A protein surface made of exposed β-strand and neighboring helices poses two chemical problems at once: its backbone groups need hydrogen-bond partners, and its nonpolar side chains need shelter from water. The target here, Protein YaaA from Streptococcus (possibly a single domain of it), presents such a surface to a 63-residue minibinder.

Target sequence: MKILIPTAKEMNTDLPSIEAIPLKPESQTVLDALALYSASQLESFYKVSAEKAAEEFQNIQALKRQTAQHYPALKLFDGLMYRNIKRDKLTEAEQDYLENHVFITSALYGVVPALSPMAPHRLDFLMKLKVAGKTLKSHWKAVYDEALKKEEVIFSLVIRV

Starting binder: MTLREYLRNIIEAADKAAKEAGKKLRVNASAESSLEEILELADKAVDLDEKGGVPNITITIDL

Structure prediction before any mutation:
Amino acid sequence: MKILIPTAKEMNTDLPSIEAIPLKPESQTVLDALALYSASQLESFYKVSAEKAAEEFQNIQALKRQTAQHYPALKLFDGLMYRNIKRDKLTEAEQDYLENHVFITSALYGVVPALSPMAPHRLDFLMKLKVAGKTLKSHWKAVYDEALKKEEVIFSLVIRV
Amino acid sequence: MTLREYLRNIIEAADKAAKEAGKKLRVNASAESSLEEILELADKAVDLDEKGGVPNITITIDL
Repeated sequence: MKILIPTAKEMNTDLPSIEAIPLKPESQTVLDALALYSASQLESFYKVSAEKAAEEFQNIQALKRQTAQHYPALKLFDGLMYRNIKRDKLTEAEQDYLENHVFITSALYGVVPALSPMAPHRLDFLMKLKVAGKTLKSHWKAVYDEALKKEEVIFSLVIRV
Repeated sequence: MTLREYLRNIIEAADKAAKEAGKKLRVNASAESSLEEILELADKAVDLDEKGGVPNITITIDL
């Protein structure tokens, strides 16, 4: 079975970094679209302060330059839900469950294991980013369908507006 | 924790976050669902998955 968890807006980088993995082609296309935004355009796009928009701008530029620090995704996301998931003092069995059964659905990275390397980013599937003339959902549809077509139960948590 | 217990922990964490936002969880339908109903559904999903040989089945919880 697969358990799918959405990203969170809050990030915690006060933890050991880990080695990055190469972005998928579909992730690179999304990153390139985000990288066209100025810091002031990100302020409107994310509906955040100028200070937070500048921070998100630097996160996008760091990814584009391959200088971004990466962290285990389950520990990087620090919204209230993530803070209440058991992610500390994991047994070997619990680590195996996270590697094989728990996935994070990112509009930047796609569907990845919960402990996979991620850099700080702010993007969800509800955002109105055009990627090669498509919505984020349409851009990811074929890749998402292929990753999840196994004969198994999928338990999916999804953000609604 | 077992996989079942881990899934229950994730759902309870999501419910706590929803309550802080003044929201309730719901199964992919228009009606709001109780935590107990969602945990029962999760238990049934784990039981079904443990049997094996199931078709591709997706259960969606709206946060």

All structures and effects on binding described here are computed predictions, not laboratory measurements.

In the starting model, the binder's C-terminal strand pairs with the target strand from E152 to V158. Its first helix runs across target L80, M81, I85 and V102, and its second meets target M1 and F155. Each candidate is built on and compared with the reference, the best design so far, beginning with this one.

## Candidate 1

In L7→F + I38→L + N56→Y, the original leucine touches target M1, I3 and F155, the isoleucine grazes F155, and the asparagine hydrogen-bonds to the target backbone at L148 and K150. The result is probably a far worse binder. No reliable complex emerges. The new rings may crowd the interface, but the three effects cannot be separated.

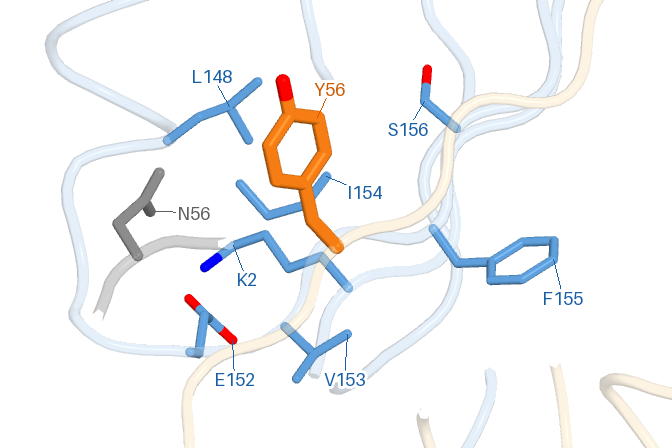
N56→Y is laid onto the earlier pose near target L148 and E152 to S156, with the old side chain gray, the new one orange and target residues blue. Dashes in these pictures mark polar contacts in a single prediction; some don't hold up in repeat predictions, and the text doesn't count them.

## Candidate 2

K23→T replaces a loop lysine that only brushes target R160. The predicted interaction loses strength against the reference. Threonine finds no lasting partner, binder R26 approaches the similarly charged target R160, and binder L63 leaves target P6. Whether these changes cause the loss is unclear.

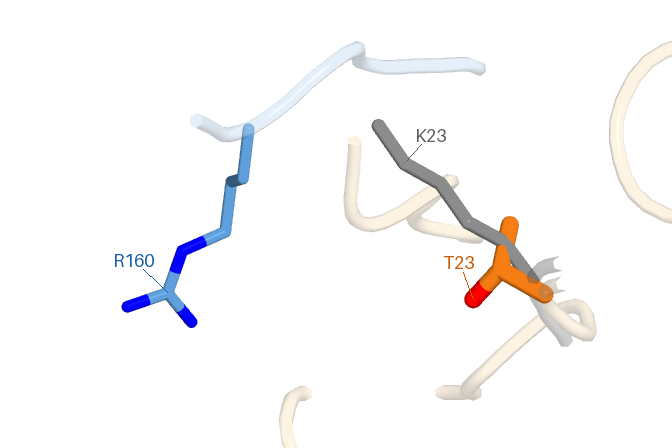
K23→T is shown with target R160.

## Candidate 3

L3→Y + I10→S + L63→Y alters three nonpolar contacts: L3 with target M1 and H101, I10 with target I5, I85 and V102, and L63 with target P6 and L157 to I159. Modeling suggests that the binder loses much of its affinity. Its placement becomes uncertain. Serine would cover less nonpolar surface than isoleucine, though either tyrosine could also be responsible.

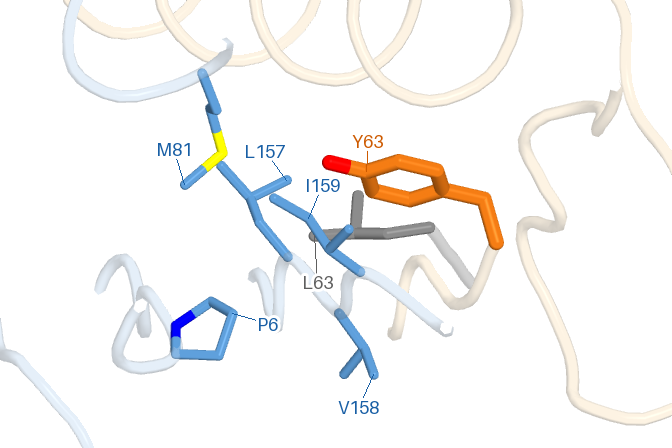
L63→Y is shown with target P6, M81 and L157 to I159.

## Candidate 4

K23→G removes the side chain of the same lysine near target R160. The predicted verdict is neutral, and the starting design remains the reference. Binder R26 and L63 change as they do with threonine, so those changes alone cannot explain the earlier loss. Binder V54 and P55 gain contacts with target E151 and V153. The lysine itself appears dispensable.

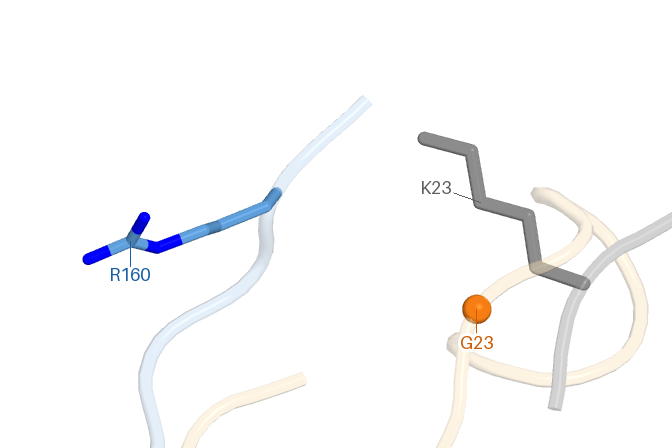
K23→G is shown with target R160.

## Candidate 5

Y6→Q + D49→Y + P55→L spans both binder helices and the strand. Y6 lies against target I85, K86, L98 and V102 and hydrogen-bonds to the K86 backbone. D49 bonds to the backbone of target M1 and touches V153, while P55 skims target E151 and E152. Probably, the substitutions leave the binder holding the target more tightly, and this candidate becomes the reference.

Q6 now meets target Y97, L98 and V102, and Y49 covers target M1, H101 and V153. L55 touches target V153 and makes a backbone hydrogen bond with I154. The pose shifts, moving the strand pairing by two residues: binder I59, formerly paired with target I154 and S156, now pairs with S156 and V158. Leucine has the backbone NH that proline lacks and may suit a strand better, but no substitution can take sole credit.

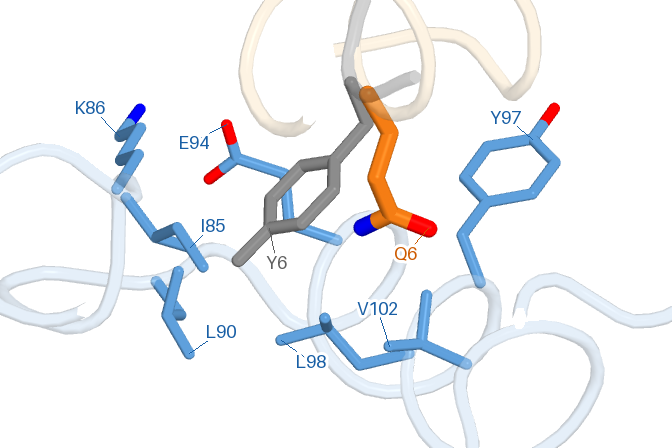
Y6→Q is shown with target I85, K86, E94, Y97, L98 and V102.

## Candidate 6

M1→R + Y49→M + T60→W changes the binder's first residue, which contacts target K86 and E94, the tyrosine over target M1, H101 and V153, and a threonine beside target V158. With these substitutions, predicted affinity falls sharply. Arginine holds no stable contact and M49 misses target H101, although W60 adds target R160. The lost contacts may outweigh the gain.

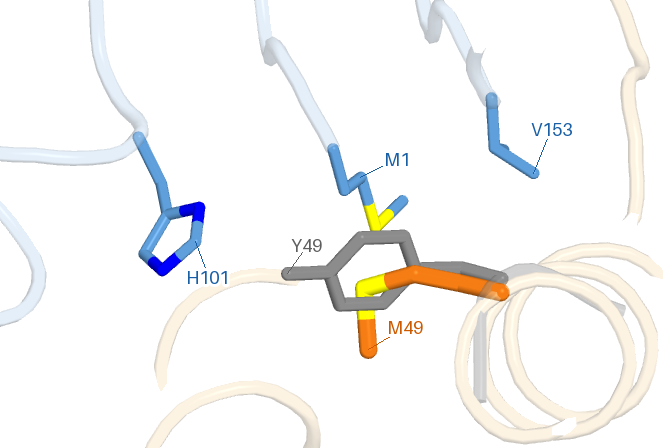
Y49→M is shown with target M1, H101 and V153.

## Candidate 7

I59→T changes a strand residue resting on target F155. The result is probably a much poorer binder. Threonine keeps the backbone bonds to target S156 and V158 but touches L157 instead of F155, while binder I10 and I61 lose target L157. Both side chains are β-branched and suit strands, so the loss probably comes from placing a smaller, polar group in a nonpolar cluster.

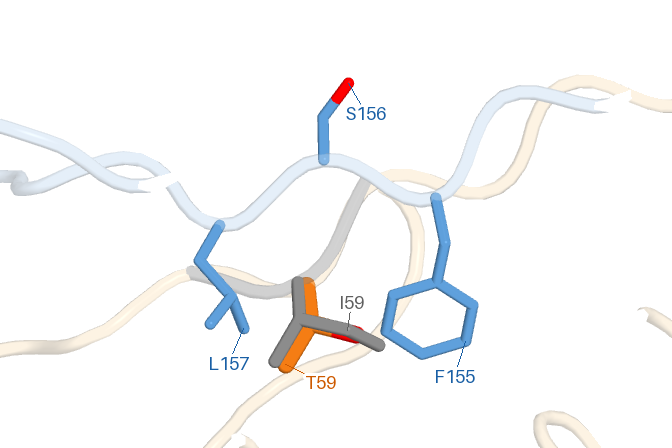
I59→T is shown with target F155, S156 and L157.

## Candidate 8

V54→S alters a loop residue touching target E151. The modeled interaction keeps about the strength of the reference, which stays unchanged. Serine makes the same contact, suggesting that this spot beside a charged residue has little need for a hydrophobic group.

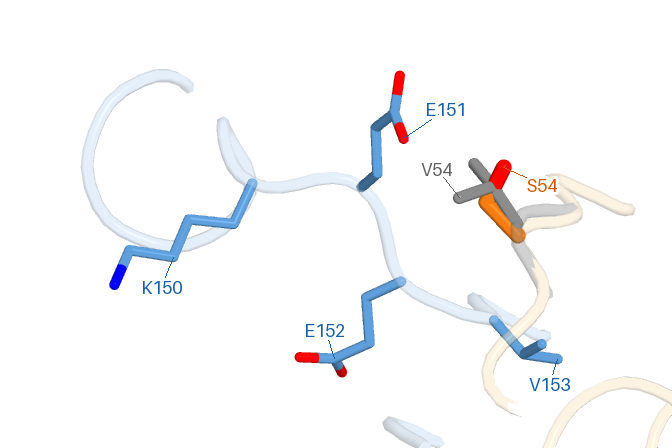
V54→S is shown with target K150 to V153.

## Candidate 9

L3→V + L48→K replaces one leucine lying against target M1, Y97 and H101 and another just within reach of target V153. Modeling suggests a large loss of affinity. Valine retains only a glancing contact with target M1, lysine has no regular partner, and binder Q6 and I10 lose target L98 and L157, respectively. Valine may be too short, though the added charge could also matter.

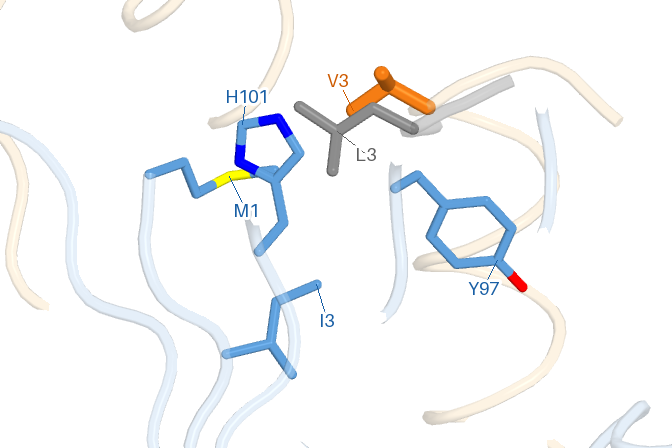
L3→V is shown with target M1, I3, Y97 and H101.

## Candidate 10

K16→S + L63→Q removes a lysine hydrogen-bonded to target N84 and a leucine that touches target I159 and pairs with the R160 backbone. The computed verdict is strongly unfavorable. No dependable arrangement is found, so either the polar or the nonpolar contact could be the costly one to disturb.

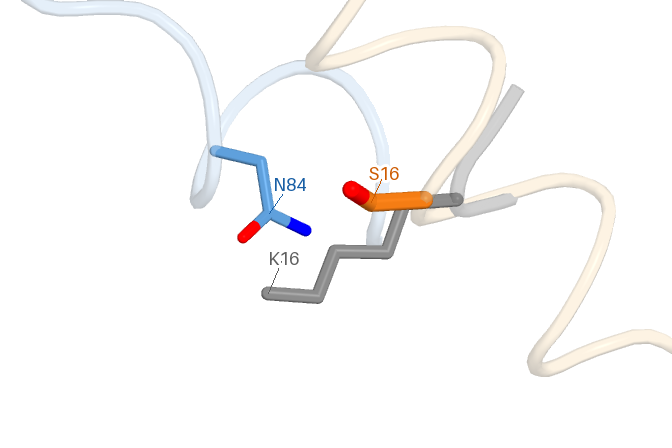
K16→S is shown with target N84.

## Candidate 11

L55→I changes the branching of a residue that touches target V153 and pairs with I154. Probably, this leaves the binder holding on about as tightly, and the reference keeps its leucine. Isoleucine preserves both interactions, so the site seems to accept either shape.

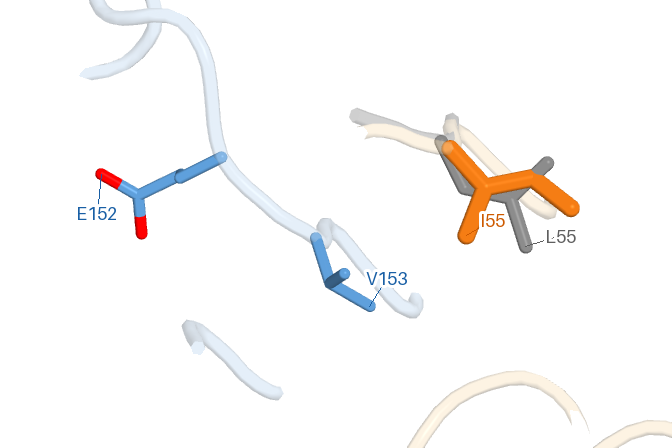
L55→I is shown with target E152 and V153.

## Candidate 12

A13→K + L55→V + I61→Y affects an alanine against target M81, N84 and I85, the leucine on target V153, and an isoleucine on target L157 and I159. Where these substitutions are made, expected affinity drops steeply. The binder cannot be placed with confidence. Lysine and tyrosine may overfill their sites, but neither is tested alone.

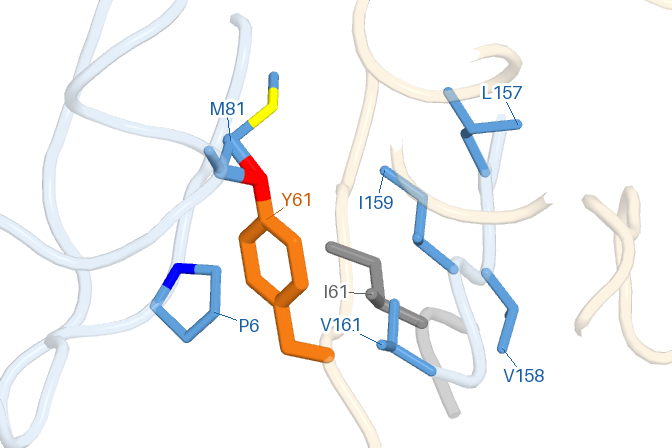
I61→Y is shown with target P6, M81, L157 and I159.

## Candidate 13

A14→L enlarges a helix residue that touches target M81. The result is probably a far weaker binder. Leucine reaches target L157 as well, but binder I10 loses that residue and binder N9 loses its hydrogen bond to the target N84 backbone. The extra bulk seems to gain one contact by unseating its neighbors.

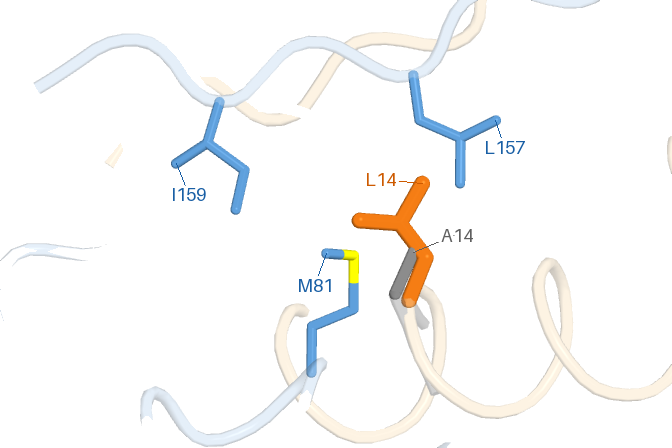
A14→L is shown with target M81, L157 and I159.

## Candidate 14

L3→T replaces the leucine against target M1, Y97 and H101. The predicted interaction loses considerable strength against the reference. Of those three partners, threonine keeps only Y97. As with valine, shorter reach is a plausible cause, and β-branched residues also tend to suit helices less well than leucine.

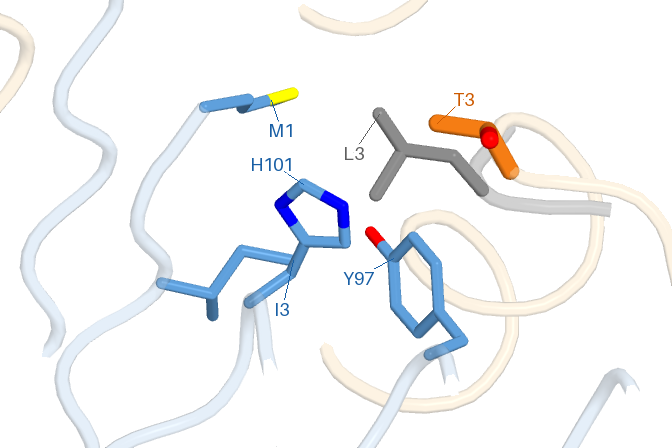
L3→T is shown with target M1, I3, Y97 and H101.

## Candidate 15

L3→K + N9→L + A14→V changes that same leucine, an asparagine bonded to the target backbone at N84 and K86, and the alanine on target M81. Probably, the binder holds the target far less tightly. The model settles on no trustworthy complex. Added charge, lost side-chain hydrogen bonds and crowding are all possible causes.

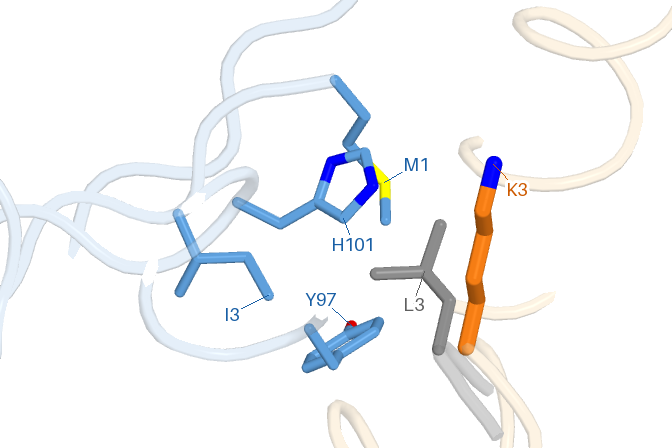
L3→K is shown with target M1, I3, Y97 and H101.

## Candidate 16

L7→Y replaces a leucine nestled against target I3 and F155. With this single substitution, computed affinity plunges. No convincing bound structure remains to inspect. Candidate 1 also carries a ring at this position, and both results fit a space too confined for an aromatic side chain.

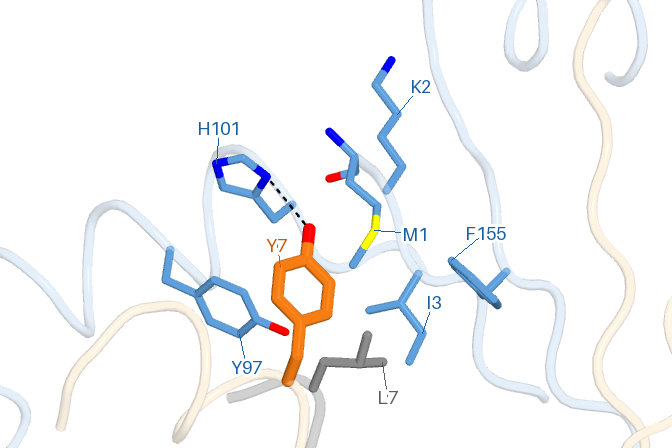
L7→Y is shown with target M1, I3, Y97, H101 and F155.

## Candidate 17

I11→V + A17→L trims a residue on target F155 and enlarges one on target L80 and M81. The result is probably a better binder, with both substitutions carried into the reference. Each position keeps its partners, while binder L3 loses target M1 and binder A14 loosens from target M81. Leucine may bury more of the L80 and M81 surface, although valine's share is unknown.

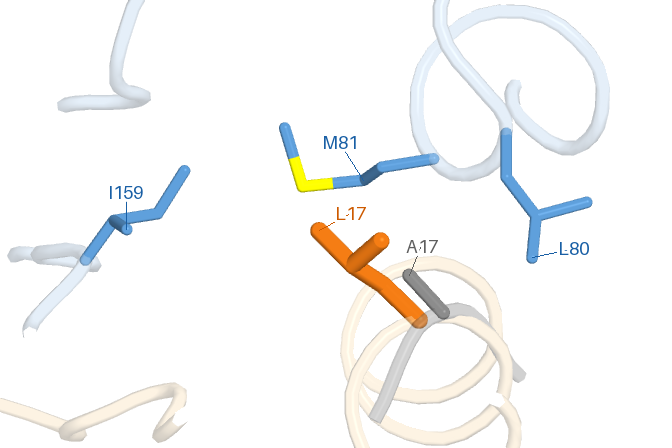
A17→L is shown with target L80, M81 and I159.

## Candidate 18

V11→Y + A14→I + T60→V changes the valine on target F155, the alanine now barely reaching target M81 and L157, and a threonine against target R160. Where these substitutions are made, predicted affinity declines greatly. The binding geometry is unresolved. Bulk at binder position 14 is a suspect, given candidate 13, but the other changes may contribute.

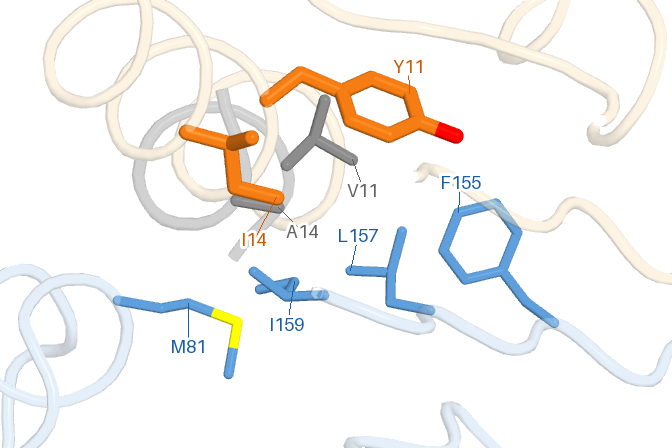
A14→I + V11→Y is shown with target M81, F155, L157 and I159.

## Candidate 19

A29→G removes a methyl group from a loop residue with no persistent target contact. The result is probably a better binder, and it becomes the reference. Glycine makes no lasting contact either, so the interface does not explain the gain. Greater backbone freedom in the loop is one possibility.

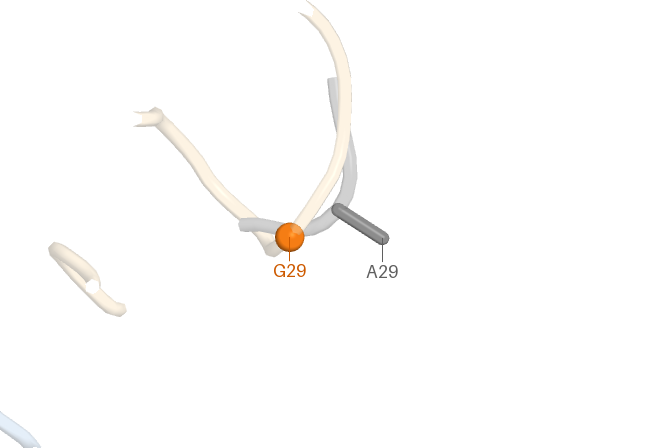
A29→G is shown, with no target residue near enough to draw.

## What the target favors

Candidate 19 is the best design overall, predicted to bind far better than the start. It carries Y6→Q + I11→V + A17→L + A29→G + D49→Y + P55→L.

Final binder: MTLREQLRNIVEAADKLAKEAGKKLRVNGSAESSLEEILELADKAVDLYEKGGVLNITITIDL

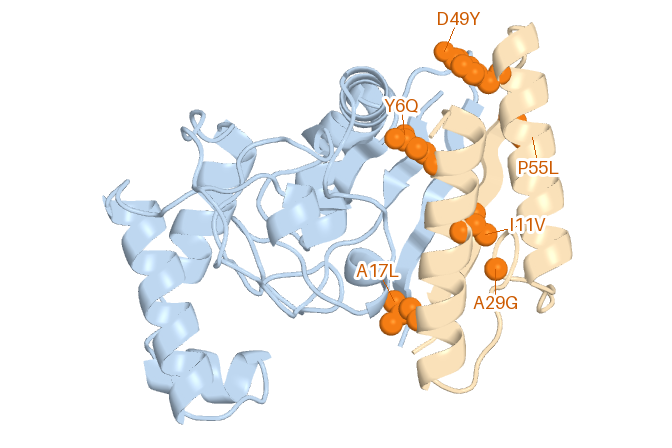
The final complex shows the target in pale blue and the binder in pale orange, with side chains that differ from the start as orange spheres.

The predictions favor a binder strand paired with the target backbone from E152 to R160. Alternating aliphatic residues, binder L55, I57, I59, I61 and L63, cover target V153, F155, L157 and I159. Backbone pairing alone appears insufficient, since threonine at binder position 59 keeps it and still fares badly.

On the first helix, the models favor leucine at binder positions 3 and 7, facing target Y97 and H101, and I3 and F155, respectively. Binder I10, V11 and L17 continue this nonpolar face, A13 and A14 stay small, and Q6, N9 and K16 supply hydrogen bonds. On the second helix, binder Y49 covers target M1, H101 and V153. Support for many of these choices comes only from combined substitutions. In the binder's loops, glycine is favored at 29, while glycine at 23 and serine at 54 are tolerated.

The clearest things to avoid, according to the predictions, are a short polar side chain at binder position 3 or 59, an aromatic ring at 7, and added bulk at 14.